# Side-chain changes in a minibinder against a Streptomyces ABM domain protein

An arginine projects from a helix of the target, an ABM domain-containing protein from Streptomyces, offering both a charged tip and a hydrocarbon stem. Facing it is a helical minibinder of 94 residues. All structures and binding outcomes here come from computation, and none has been measured.

Target: MAGGYALVVRFTLRDSSAALQFDDLVAQTIEGIRTEAGTLVYAVHTPVDEPLVRVFYELYADRDAFEVHEDQVHTQRFLAAREVLLSNVEVTFLNELEDLSKRPGTEQS

Starting binder: HMTPKQKKQFKKEIKEKVEMMKRIVDFLKGEVKDARERNAPKEDVDFVMKILNLVLSYVNMLIELIKDNEDAREYYEALLKFAAILQELIAMLQ

Modelled complex:
């Protein structure tokens, strides 16, 4: 299968206090994620009308890059701490159809 | 006044949370051991402490949720042990 390995994760937080703590946890994690060469996209969203929900889109170069991300200390801390803030999590794993996709833009010179 | 079906579902959810808590507590034991062995910088220790306190608060919430539920007594006792371990881990980093 050509193309990247991706996932969409929908987090539902227990209440607005948990949502604030979750955002702080993400803020403490994202700098480490930015150093990961194989993590091509790590995009954090709120749905427009759902203040207790966060939607992540994550794109990795391949399955090995995803496993490298999963093995990082900053990721393992995030995975442990987030569990106590959630009421629900839904994960959809994706094979990127690279020929049908546009990744974030090319570097400008 | 839960129905038998609701009691069964509630107990299953508590079991899953207790199993998850065990894995998180085991992870945090490793984090505290590692931080102490390498004399981790204050910023790193403070972040581990923050996580320990978040998890302890959640464990205490689960304890309160099930303290009077006789069908969940084995999970109540497990959560008390997790709280004690978390309190000891916090003390080790202070």

That arginine, target Arg77, forms salt bridges with Glu31 on binder helix 1 and Asp44 on binder helix 2. Each mutant is made from, and compared with, the baseline, meaning the best binder so far. Changes always refer to binder residues.

## M21Y/Y58V

Met21 on helix 1 and Tyr58 on helix 2 both rest against target Val84. The modelled interface deteriorates sharply. No reliable bound arrangement emerges, so contacts cannot explain the loss.

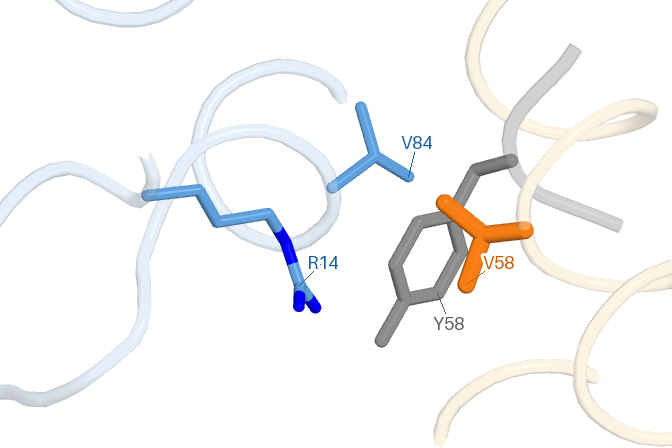
Y58V near target Arg14 and Val84, with the old side chain gray, the new one orange and target residues blue. Dashes in these pictures mark polar contacts in a single prediction; the text counts only contacts that most of the models share.

## V45I/F47V

On helix 2, Val45 has no stable target contact, while Phe47 lies against target Leu25, Gln28 and Arg77. The calculation favors this mutant, which becomes the baseline. Ile45 finds no partner, Val47 only grazes target Gln28 and Arg77, and binder Met21 loosens from target Val84. The ring may have crowded the site, although neither change is tested alone.

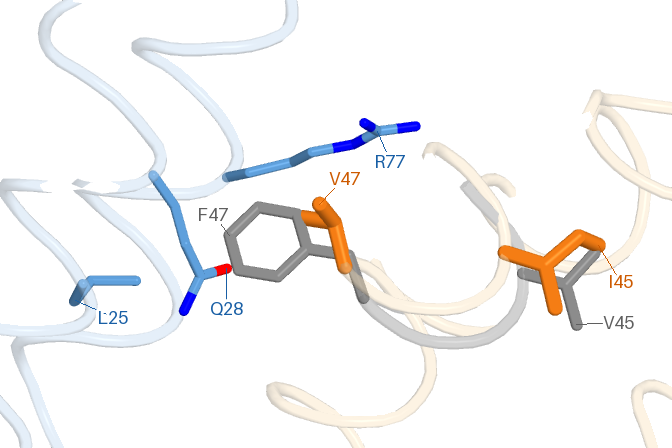
V45I/F47V with target Leu25, Gln28 and Arg77.

## K50F

Lys50 on helix 2 forms a salt bridge with target Asp24. The modelled interaction gets stronger, and the change is carried forward. Phe50 covers target Asp24, Leu25 and Gln28, suggesting that burying this surface is worth more than the charge pair.

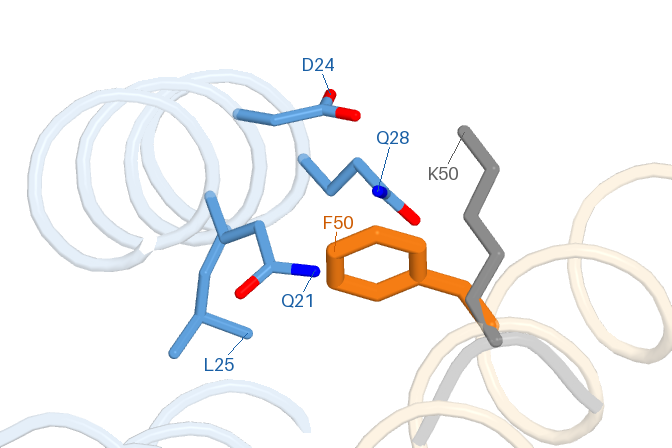
K50F with target Asp24, Leu25 and Gln28.

## D44E/L54M

Asp44 pairs with target Arg77, and Leu54 on helix 2 now touches target Gln21, Val84 and Leu85. The modelled interaction is about the same, so the baseline stays. Glu44 keeps the bridge and adds packing, while Met54 trades target Val84 for Ala81. Both preserve the original chemistry, which may explain the tolerance.

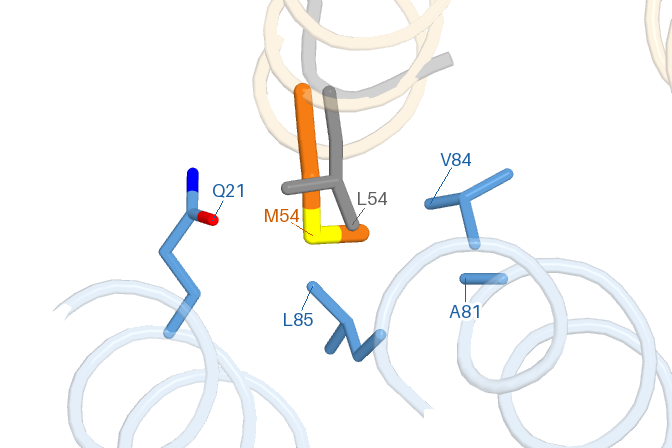
L54M with target Gln21, Ala81, Val84 and Leu85.

## D44E/V47I

Asp44 bridges to target Arg77, while Val47 brushes that arginine and target Gln28. The calculation shows no clear preference, and neither change is kept. Glu44 again bridges and packs, and Ile47 still makes only glancing contact, so the extra carbons apparently add little.

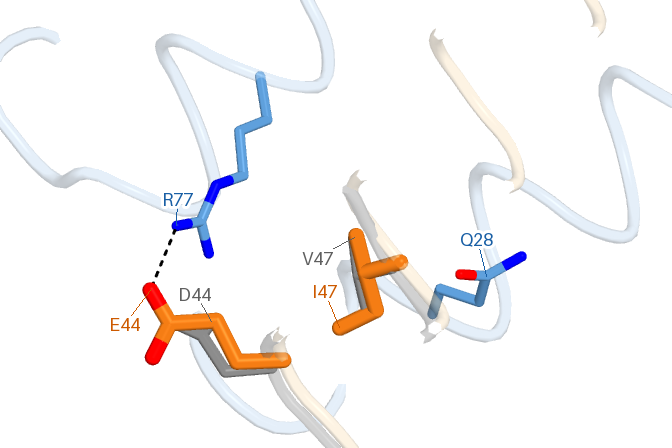
D44E/V47I with target Gln28 and Arg77.

## E31Y/R38E

Glu31 packs and pairs with target Arg77, while Arg38, also on helix 1, puts a like charge nearby. The modelled interaction gets weaker. Tyr31 touches target Val73 and hydrogen-bonds to Arg77, Glu38 has no stable partner, and binder Asp44 loses its bridge. The lost charge pairing probably outweighs any relief from repulsion.

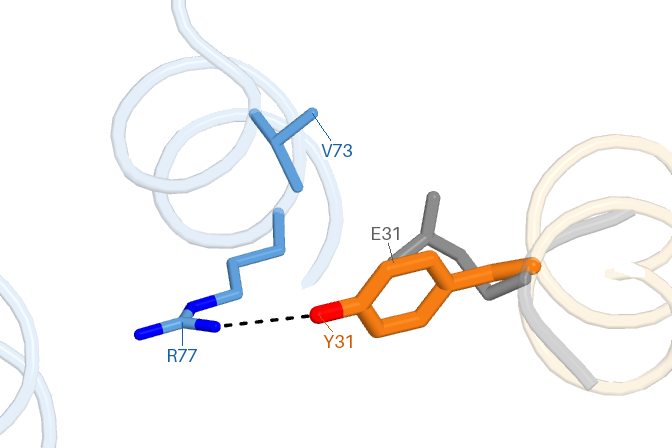
E31Y with target Val73 and Arg77.

## V47W

Val47 lightly touches target Gln28 and Arg77. Tryptophan is disfavored by the calculation. It presses against both residues, so the added contact presumably comes with a cost in fitting the bulky ring.

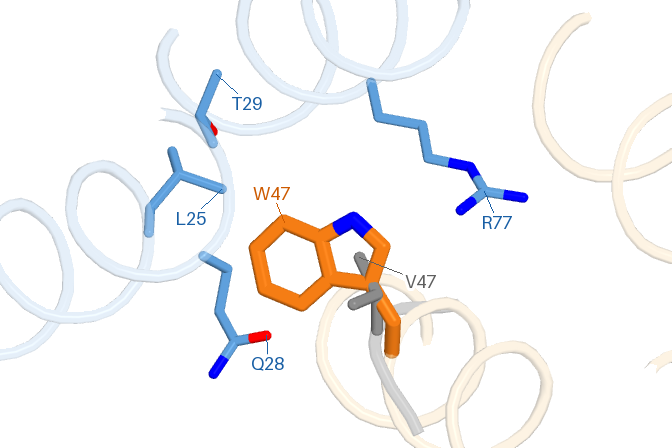
V47W with target Gln28 and Arg77.

## D44N/L54Q

Asp44 pairs with target Arg77, and Leu54 sits against target Gln21, Val84 and Leu85. This mutant is strongly disfavored by the calculation. It cannot be placed reliably, leaving the lost charge and the added polarity at position 54 as possible causes.

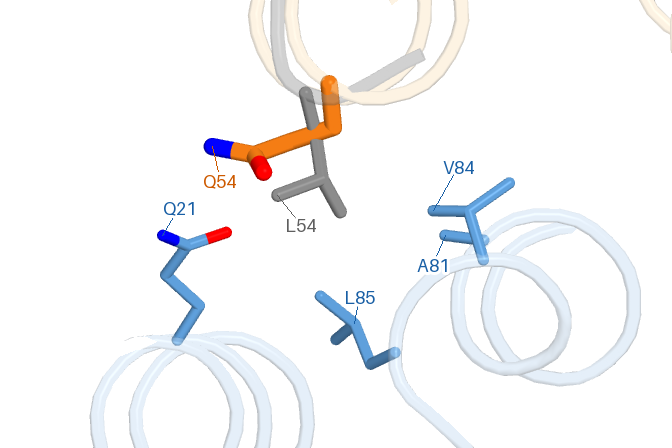
L54Q with target Gln21, Val84 and Leu85.

## I24M/F50K

Ile24 on helix 1 touches target Glu83, and Phe50 covers target Asp24, Leu25 and Gln28. The modelled interaction gets much weaker. Met24 shifts to target Ala80 and Val84, Lys50 regains its bridge, and binder Leu54 leaves target Val84. This fits the earlier preference for phenylalanine, though Met24 may contribute.

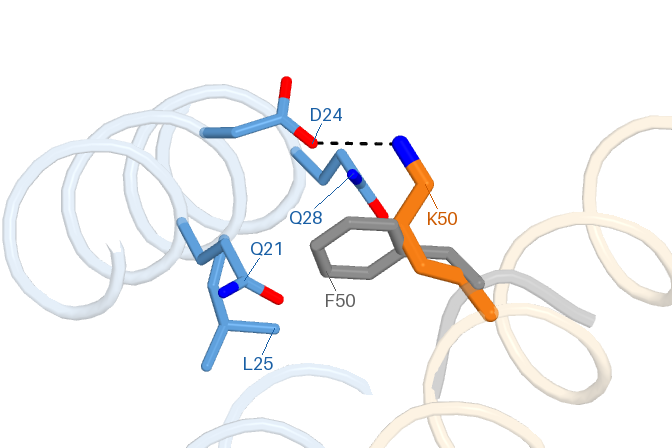
F50K with target Asp24, Leu25 and Gln28.

## L54I/I63A

Leu54 meets target Gln21, Val84 and Leu85, whereas Ile63, farther along helix 2, has no lasting target contact. The modelled interface holds roughly level, and the baseline stands. Ile54 retains target Gln21 and Leu85, and Ala63 remains uninvolved. A similar hydrophobic side chain seems sufficient at position 54.

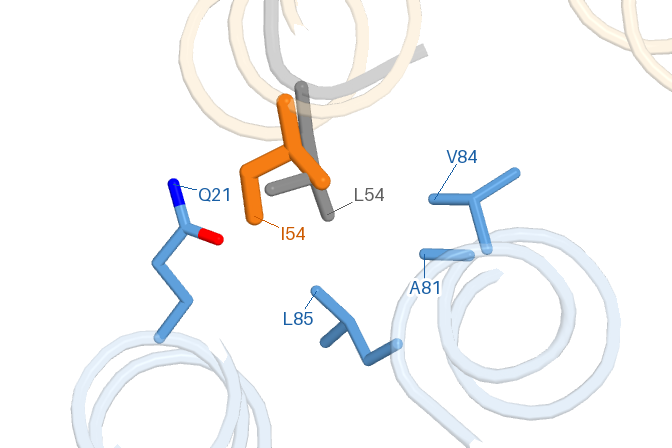
L54I with target Gln21, Val84 and Leu85.

## V48M/F50D

Val48 on helix 2 skims target Arg77, while Phe50 lies across target Asp24, Leu25 and Gln28. The modelled interface deteriorates greatly. Met48 remains marginal, Asp50 merely grazes target Gln28, and binder Glu31 loses its packing against target Arg77. Replacing the ring with a negative charge near target Asp24 is plausibly part of the cost.

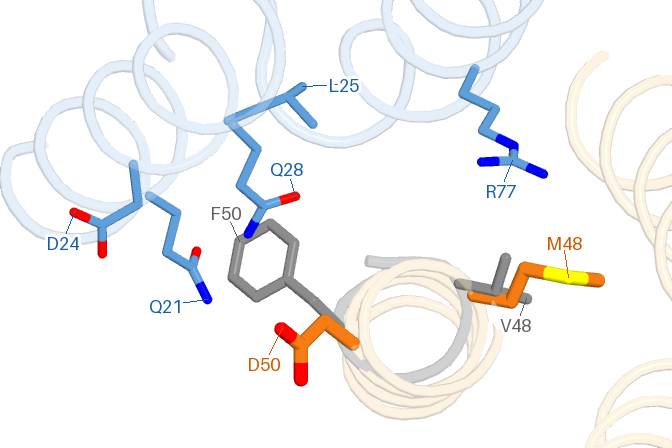
V48M/F50D with target Asp24, Leu25, Gln28 and Arg77.

## M21L/I45V

Met21 now only brushes target Val84, and Ile45 has no stable target contact. The modelled interface improves, making this the baseline, with position 45 back to valine. Leu21 touches just as lightly and Val45 gains no partner, so the contacts do not explain the gain.

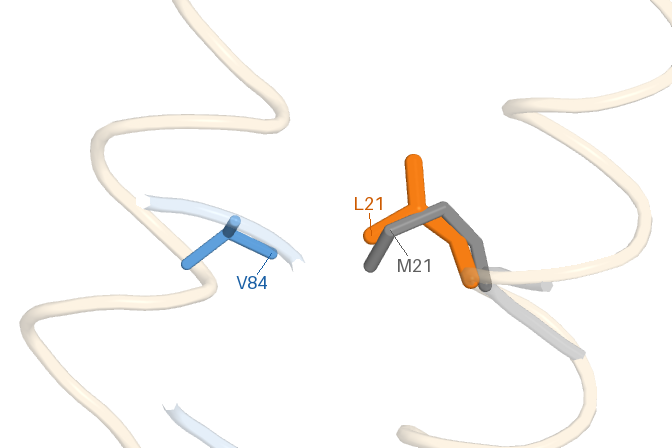
M21L with target Val84.

## M20Y/L21V

On helix 1, Met20 rests on target Glu83 and Leu21 grazes target Val84. The calculation strongly disfavors the pair. Tyr20 meets both target residues and hydrogen-bonds to the backbone of target Ala80, but Val21 loses contact. Binder Ile24 and Tyr58 also leave target Glu83 and Arg14, respectively, suggesting a disturbed fit.

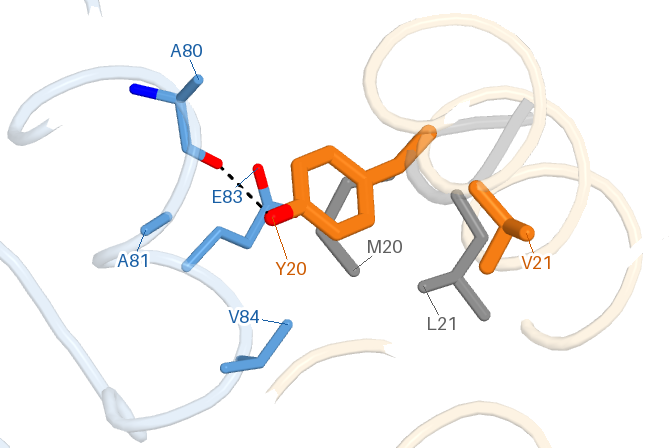
M20Y/L21V with target Ala80, Glu83 and Val84.

## D44E/L54S

Asp44 bridges to target Arg77, and Leu54 nestles among target Gln21, Val84 and Leu85. The modelled interaction becomes far weaker. Glu44 keeps the bridge, while Ser54 only hydrogen-bonds to target Gln21, which binder Phe50 now touches. Since earlier mutants tolerated D44E, lost hydrophobic packing is a plausible explanation, though L54S is not tested alone.

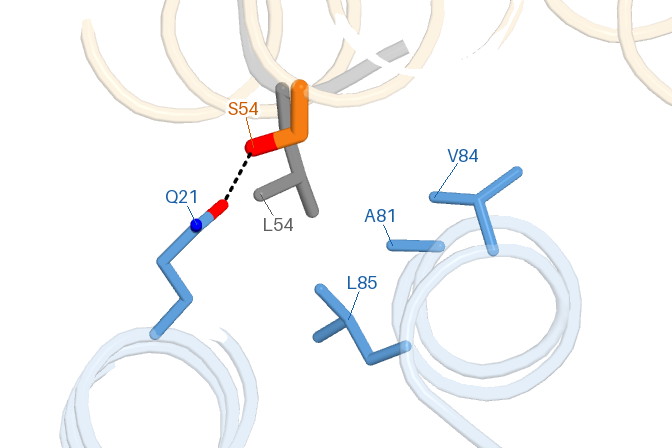
L54S with target Gln21, Val84 and Leu85.

## F27L/V47Y

Phe27 on helix 1 spans target Gln76, Arg77 and Ala80, while Val47 skims target Gln28 and Arg77. The modelled interface deteriorates severely, leaving no dependable arrangement to inspect. Removing one ring could leave a gap, and adding the other could cause crowding.

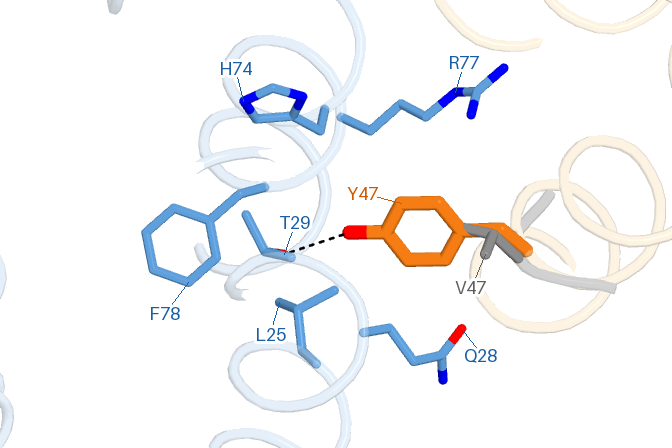
V47Y with target Leu25, Gln28, His74 and Arg77.

## V47W/Q87K

Val47 just reaches target Gln28 and Arg77, and Gln87 on helix 3 has no lasting target contact. The modelled interaction gets weaker. Trp47 meets target Gln28, Thr29, His74 and Arg77, while Lys87 stays uninvolved. Binder Phe50 loses target Gln28, hinting that the rings compete for space.

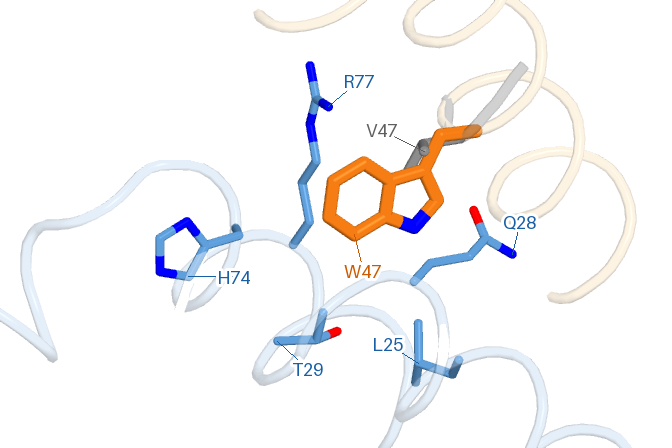
V47W with target Gln28, Thr29, His74 and Arg77.

## D44Y/Y58N

Asp44 pairs with target Arg77, and Tyr58 lies against target Arg14 and Val84. The calculation heavily disfavors this mutant. Tyr44 touches target Val73, while Asn58 keeps target Val84 and hydrogen-bonds to target Arg14 and Gln21. Packing shifts elsewhere and the bridges to target Arg77 vanish, losses the new contacts apparently cannot repay.

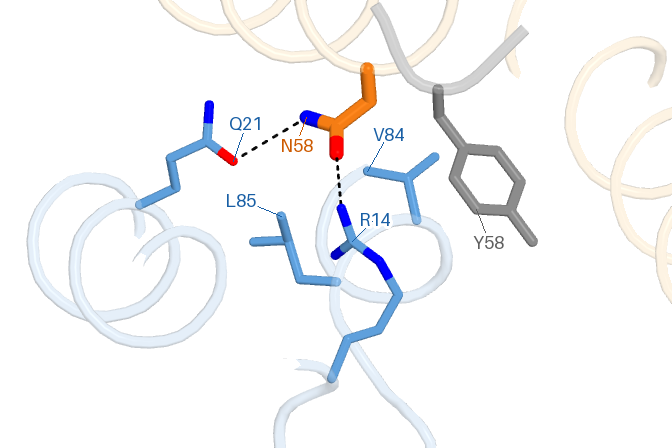
Y58N with target Arg14, Gln21 and Val84.

## M20Y/I51S

Met20 contacts target Glu83, and Ile51 on helix 2 leans on target Arg77 and Ala81. The modelled interaction is much weaker. Without a trustworthy bound structure, added bulk at position 20 and lost hydrophobic surface at 51 both remain conjectures.

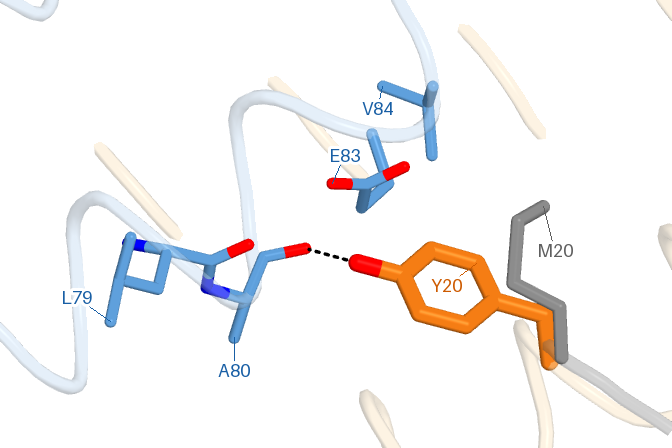
M20Y with target Ala80, Glu83 and Val84.

## V47T

Val47 makes slight contact with target Gln28 and Arg77. The modelled interaction is essentially unchanged, so valine stays. The similarly shaped Thr47 hydrogen-bonds to target Gln28, perhaps only replacing a bond to water.

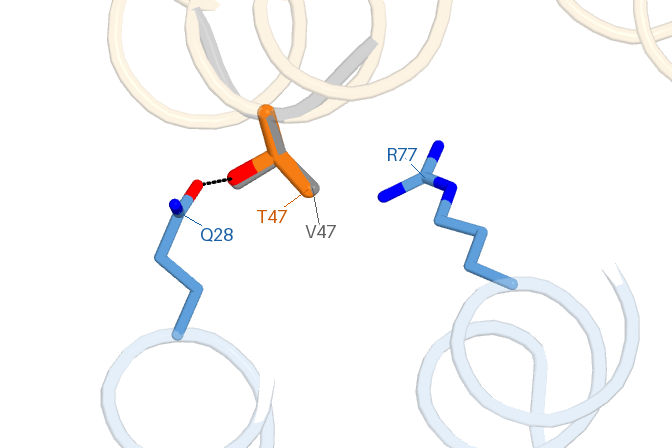
V47T with target Gln28 and Arg77.

## M21L/F47V/K50F together

The best design carries these three changes. The calculation favors it over the start by a large margin, and its interface is predicted with confidence.

Final binder: HMTPKQKKQFKKEIKEKVEMLKRIVDFLKGEVKDARERNAPKEDVDVVMFILNLVLSYVNMLIELIKDNEDAREYYEALLKFAAILQELIAMLQ

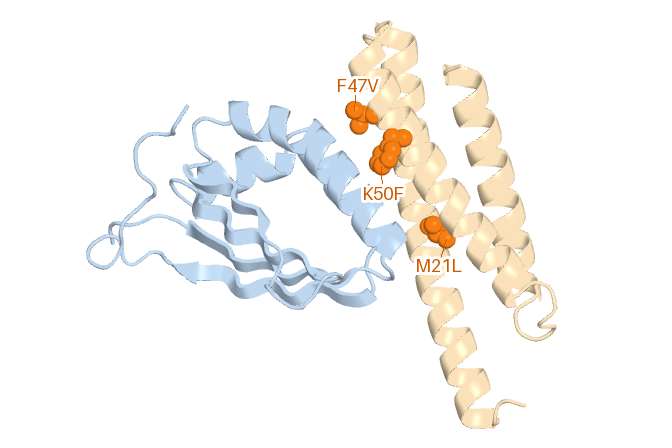
The final complex, with the target pale blue, the binder pale orange and the M21L/F47V/K50F side chains as orange spheres.

## What this target wants from a binder

The predictions favor surrounding target Arg77 with both charge and packing: acidic side chains at binder positions 31 and 44, and binder Phe27 and Ile51 alongside. They also favor phenylalanine at binder position 50, over target Asp24, Leu25 and Gln28. Nearby position 47 does best with a compact residue, with valine, isoleucine and threonine faring alike.

Toward target Val84 and Leu85, the favored designs have a medium hydrophobic residue at binder position 54, whether leucine, methionine or isoleucine. In the best design, binder Val55 and Tyr58 also meet target Val84, Leu21 sits at its edge, and binder Met20 and Ile24 rest on target Glu83. The evidence is firmest at positions 47 and 50, since other changes come only in pairs and Val55 is never varied.

The predictions argue against large rings at binder position 47 and charges at 50. More tentatively, they disfavor polar replacements at 51 and 54, tyrosine at 20, removing the rings at 27 and 58, and giving up the salt bridges to target Arg77. They do not reliably reward an added contact or hydrogen bond, especially when existing packing is lost to make it.